Client: The site on Bacteroidales glutamine synthetase is a helical surface where nonpolar side chains lie among charged ones. How does a nanobody cover the former while accommodating the latter?

The target is: MKWETYTKKIQIEARVLGDLCMNHIIPVATEYQSMLLDNLYKMRAVFDKEKADRLSKEDAALIEEIADHISAIKTNVDDMVEARKAANKLEDAREKAVAYHDKVEVYFNVIRYHVDKLELIVDNQMWTLPKYRELLFIS

The starting nanobody is: QLQLVESGGGLVQAGGSMRLSCAASGFTYLYGVGWHRQAPGKQRELVAKIGVVRINYDDSVKGRFTISRDNTKNTVYLQMNSLKVEDTAVYYCAAIRIVSAIVSEYWGQGTQVTVSS

The two are predicted to dock like this:
């Protein structure tokens, strides 16, 4: 595989991953989180604090976990985009390919981890996308 | 220290506008923030709340009040338009915090809004 062909492959994968996270994965996870939060508020309006806390403990844990994964995805996607911009400034084909491998592709695994966690948490009916691993590493 | 501080209240003529601010300090993430009000001799009532993306308003303020948030400043706003004498109250902001599945509620000290006819 030529250096330029390898670079273009990783460029496309990084762009697709970023777009998928920001435009599809995060919005779906956010909608599910909002539904859990609405349920939490309803329980607290009906029951006293102690009972509401006991009955909503699992939903509260999911709300917190979803927030942590969304934050991690946003941060790592932003950092991946900056790494891609830096690699694009290199003119030598070999140096650019090495930078994409060493500095850009490394973000794929950490982002995948958080997306996979969100996929497990979010209701299957709200998760309308194919599994993340089925979309991003087909080569 | 976790703290909510309201500001922006005061005296305003009926039909006027006012913007309240709720500055949250020490919160890593604001899952849900609401504005409540308490008129003299009445129970505290929810006016508006903003969760992650969903917004709810009491029917008495729909179309007149707008809640919004600025996550970079950890601040929630209540824009109050077309104010009525009935809107006179102490306005409180409240937030929830979730840490290790434990839900805690935090309340500000309140800011007085007085609407004169």

Consultant: We can compare each variant with the baseline, the best design so far. All structures and outcomes here are computed, and none is confirmed by experiment. Replacements are always in the binder, and numbering is sequential, following no antibody scheme.

Client: What does Y31R/V103A do?

Consultant: Y31 in CDR1 rests against target L37, I63 and A67, and V103 in CDR3 against target L40 and R44. The variant ranks far lower, with no reliable placement. Putting charge on a nonpolar patch could be costly, as could shortening the valine.

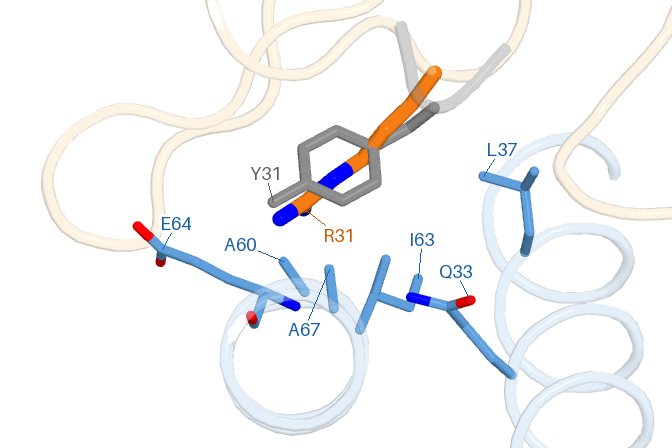
Y31R is overlaid on the baseline pose near target L37, I63 and A67, with the old side chain gray, the new orange and target residues blue. Each close-up shows one of several predicted models, with close polar atoms joined by dashes; the text follows the consensus of the predictions, so the two can differ.

Client: And I98V/A101I?

Consultant: In CDR3, I98 meets target A60 and I63, while A101 touches target A61 and makes a backbone hydrogen bond to E64. This pair is predicted to impair binding severely. The pose is uncertain, but valine may leave a gap, or isoleucine may crowd the helix.

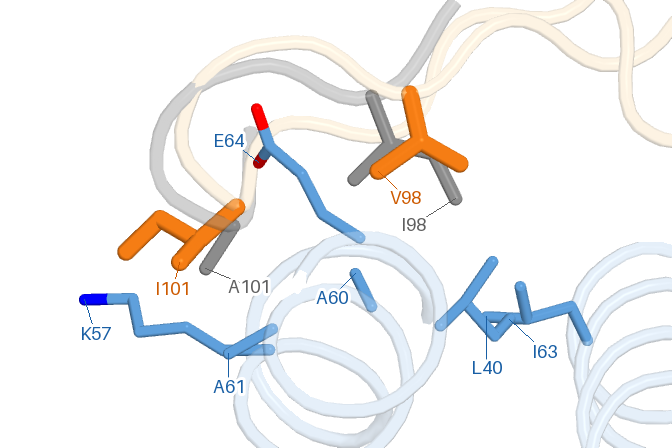
I98V/A101I is shown beside target A60, A61, I63 and E64.

Client: How does G32N/V103L fare?

Consultant: G32 has a backbone hydrogen bond to target Y41, and V103 contacts target L40 and R44. The variant scores far below the baseline and finds no dependable pose. Either larger side chain might lack room.

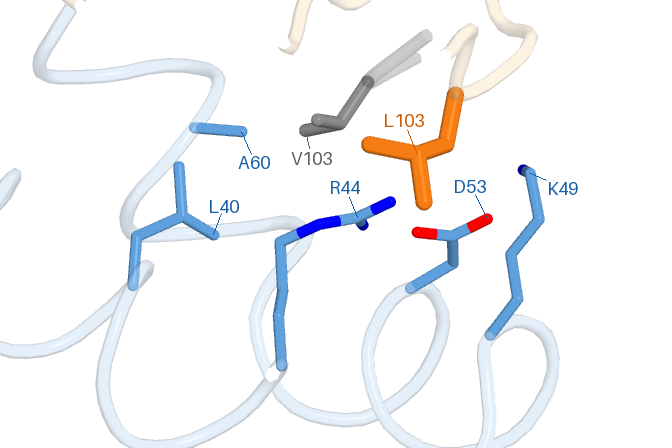
V103L is overlaid on the baseline pose near target L40 and R44.

Client: What about I98Y/A101Y?

Consultant: The original pair covers target A60, A61 and I63 and bonds to E64. These replacements are expected to reduce affinity sharply. No trustworthy complex emerges, perhaps because two rings are too bulky this close to the helix.

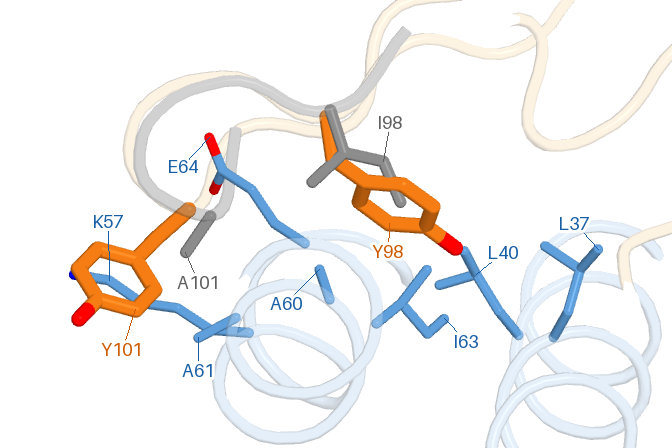
I98Y/A101Y is overlaid on the baseline pose by target A60, A61, I63 and E64.

Client: And Y31L/I98V?

Consultant: Y31 and I98 converge on target I63 from different loops. The variant ranks far lower, its placement unresolved. Both new residues are nonpolar but smaller, which suggests that reach and shape matter alongside hydrophobicity.

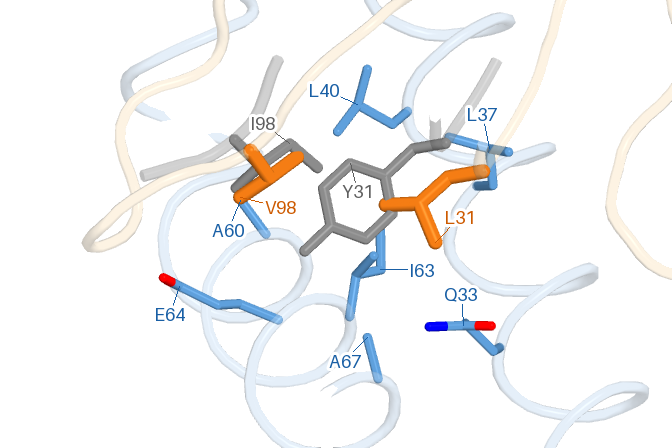
Y31L/I98V appears with target L37, A60, I63 and A67.

Client: What happens with R54S/A101F?

Consultant: R54 in CDR2 forms salt bridges with target E31 and D38 and touches S34; A101 sits against target A61. The result scores far below the baseline, without a credible pose. Lost charge pairing or crowding by phenylalanine could be responsible.

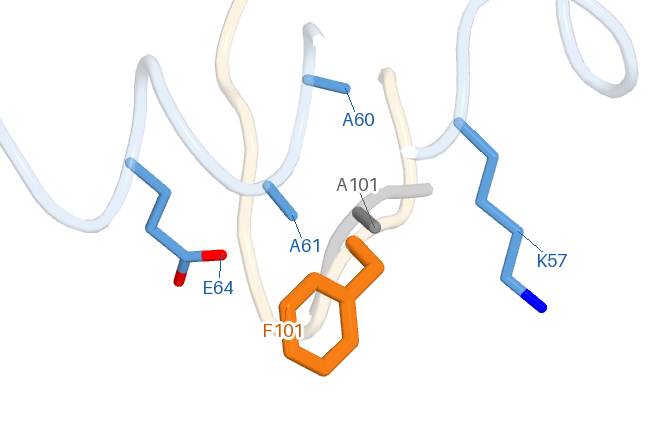
A101F is drawn with target K57, A60, A61 and E64.

Client: How about G32A/G51L?

Consultant: G32 bonds through its backbone to target Y41, while G51 in CDR2 only grazes target L37. This variant ranks higher and becomes the baseline. A32 now leans on target Y41, and L51 lies against target L37, D38 and Y41, with a backbone hydrogen bond to S34. Leucine plausibly fills vacant space, though its share cannot be separated from alanine's.

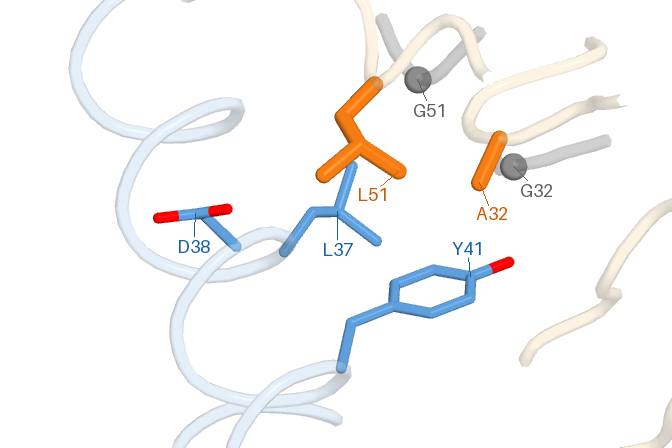
G32A/G51L is shown with target L37, D38 and Y41.

Client: What does I96L/A101S do?

Consultant: I96 in CDR3 contacts target Y41, and A101 contacts target A61 and E64. The variant ranks about level, so the baseline stays. L96 still meets target Y41; S101 keeps the backbone bond and touches target K57. Binder Y29 also gains contacts with target D68 and S71. Roughly preserving size may explain the tolerance.

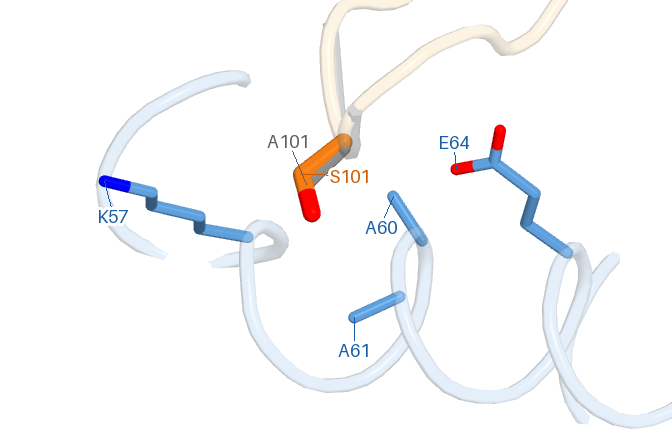
A101S appears beside target K57, A61 and E64.

Client: And A32G/S100N?

Consultant: A32 rests on target Y41, and S100 makes a backbone hydrogen bond to target E64. The pair is predicted to improve binding and is carried forward. G32 only brushes target L37 and Y41, while N100 keeps the backbone bond. Binder Y29 gains a hydrogen bond to target D68, and binder V52 loses target L37. These contacts do not clearly explain the gain.

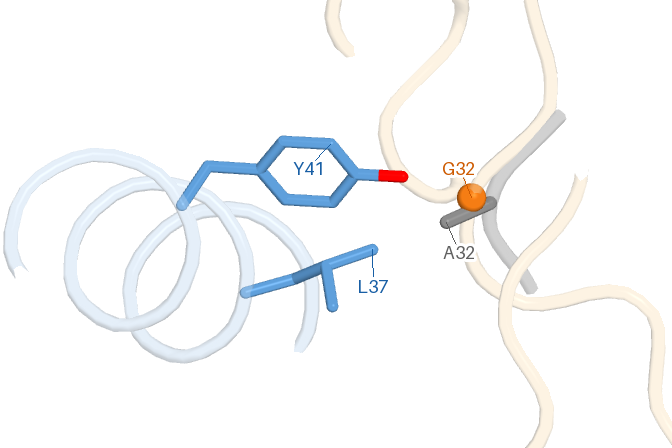
A32G is drawn beside target L37 and Y41.

Client: How does R54N/V99F compare?

Consultant: In this baseline, R54 pairs with target E31 and touches S34 and M35, while V99 scarcely reaches target E64. Predicted binding is essentially unchanged, and neither replacement is kept. N54 loses the salt bridge and just skims target S34, while F99 stays marginal. The bridge thus seems dispensable here, which casts more suspicion on A101F in the earlier pair.

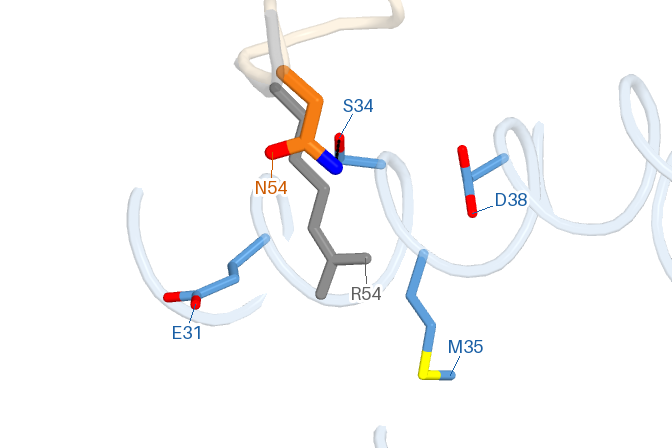
R54N is shown with target E31, S34, M35 and D38.

Client: What about Y29G/Y31F?

Consultant: Y29 in CDR1 touches target A67 and S71 and hydrogen-bonds to D68; Y31 covers target L37, I63 and A67. The variant scores above the baseline and replaces it. G29 makes no lasting contact, while F31 retains target I63 and A67. Binder V52, R54 and I96 gain packing against target L37, E31 and R44, respectively. Shedding the hydroxyl may suit the nonpolar patch, or glycine may let the loop settle differently.

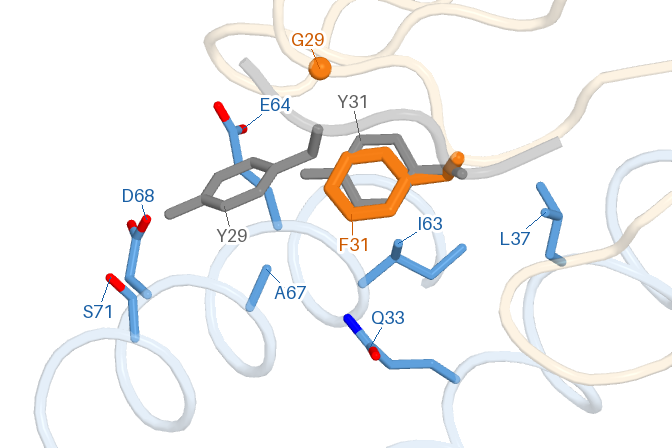
Y29G/Y31F appears with target L37, I63, A67, D68 and S71.

Client: And V53L/I96W?

Consultant: V53 touches target T30 and makes a backbone bond to S34, while I96 lies against target Y41 and R44. Affinity is expected to fall steeply. L53 adds contact with target E31, and W96 keeps target Y41 but loses R44. Other contacts shift, including a new salt bridge from binder K49 to target D38. The extra bulk may disturb the fit despite those additions.

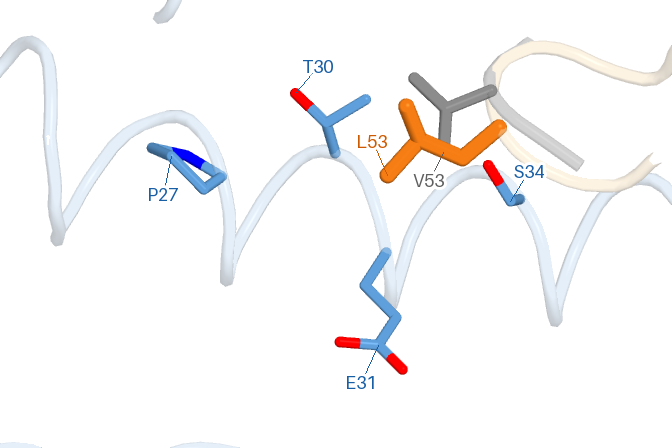
V53L is drawn near target T30, E31 and S34.

Client: What comes of F31Y/V103K?

Consultant: F31 contacts target I63 and A67, and V103 contacts target L40. The variant ranks far lower, with no convincing pose. Earlier baselines accommodate tyrosine at 31, so lysine is the likelier cause: it would bring positive charge beside target L40 and R44.

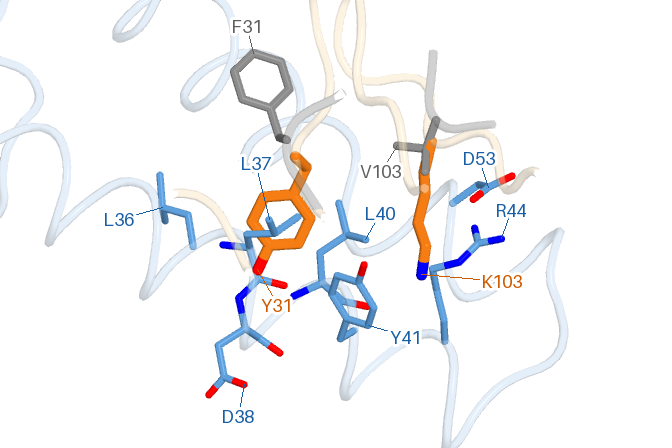
F31Y/V103K is overlaid on the baseline pose with target L37, L40, Y41 and R44.

Client: How about F31W/G32V?

Consultant: F31 sits on target I63 and A67, with G32 at the edge of target L37 and Y41. This one scores below the baseline. W31 holds no stable contact, and V32 takes up target L37. Binder V52 loses target Q33, S34 and L37, although contacts form elsewhere. A bulkier CDR1 may displace its CDR2 neighbour.

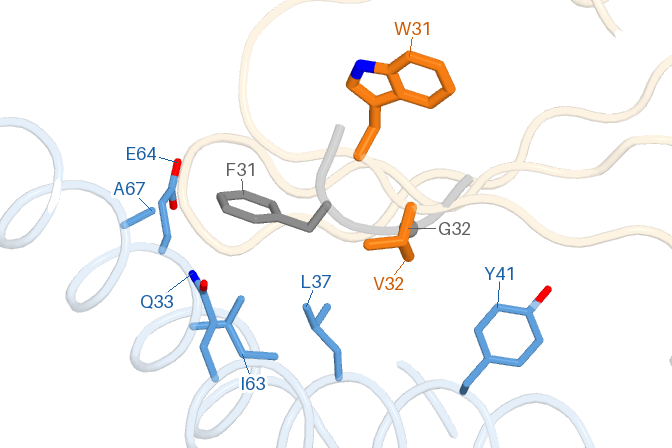
F31W/G32V is shown with target L37, Y41, I63 and A67.

Client: And K49Y/N100Q?

Consultant: Binder K49 hardly reaches target Y41, and N100 bonds through its backbone to target E64. The pair is predicted to impair binding greatly. Y49 hydrogen-bonds to target D38 and meets Y41, and Q100 keeps the backbone bond. However, binder V52, R54 and I96 lose packing against target S34, E31 and R44, respectively, so local gains may come at the expense of the wider fit.

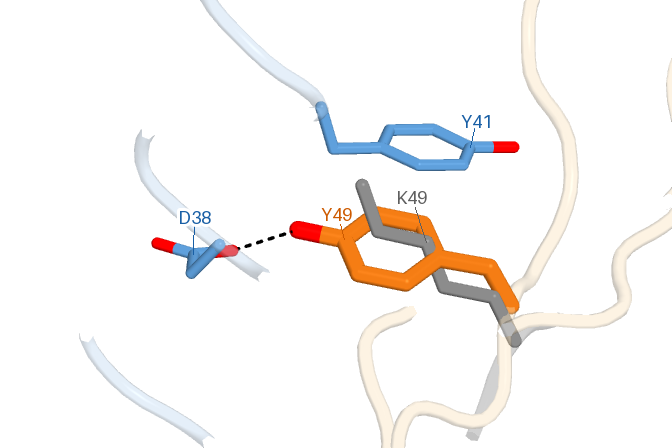
Binder K49Y appears beside target D38 and Y41.

Client: Which design ranks highest overall?

Consultant: The one carrying Y29G/Y31F/G51L/S100N, which scores far above the start and has a confidently predicted interface.

Its sequence is: QLQLVESGGGLVQAGGSMRLSCAASGFTGLFGVGWHRQAPGKQRELVAKILVVRINYDDSVKGRFTISRDNTKNTVYLQMNSLKVEDTAVYYCAAIRIVNAIVSEYWGQGTQVTVSS

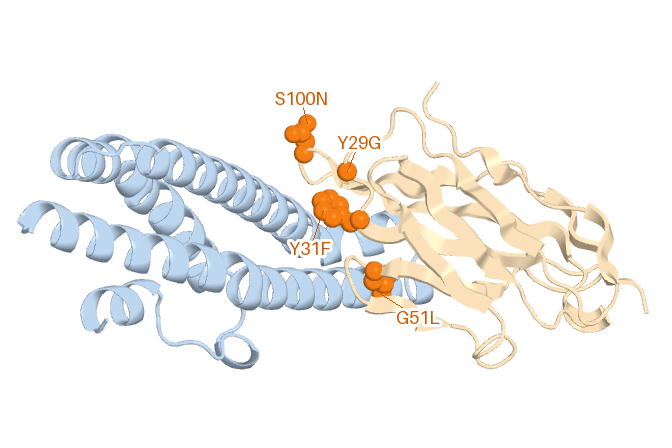
The final complex shows the target in pale blue and the binder in pale orange, with side chains that differ from the start as orange spheres.

Client: What does this target want from a binder?

Consultant: The predictions favor closely fitted nonpolar side chains: F31 on target I63 and A67, L51 on target L37 and Y41, I96 on target Y41 and R44, I98 on target A60 and I63, and V103 on target L40. Binder V52 and V53 extend the cover toward target Q33 and T30. Backbone hydrogen bonds tie binder 51 and 53 to target S34, and binder 100 and 101 to target E64. Binder E105 and R54 pair with target R44 and E31, respectively, though the R54 bridge appears optional.

Because the replacements come in pairs, lessons about single positions remain inferences. Within that limit, the predictions favor keeping binder 32 and 101 small, retaining isoleucine at 98, and avoiding positive charge at 31 or 103 and large rings at 49, 96 or 101.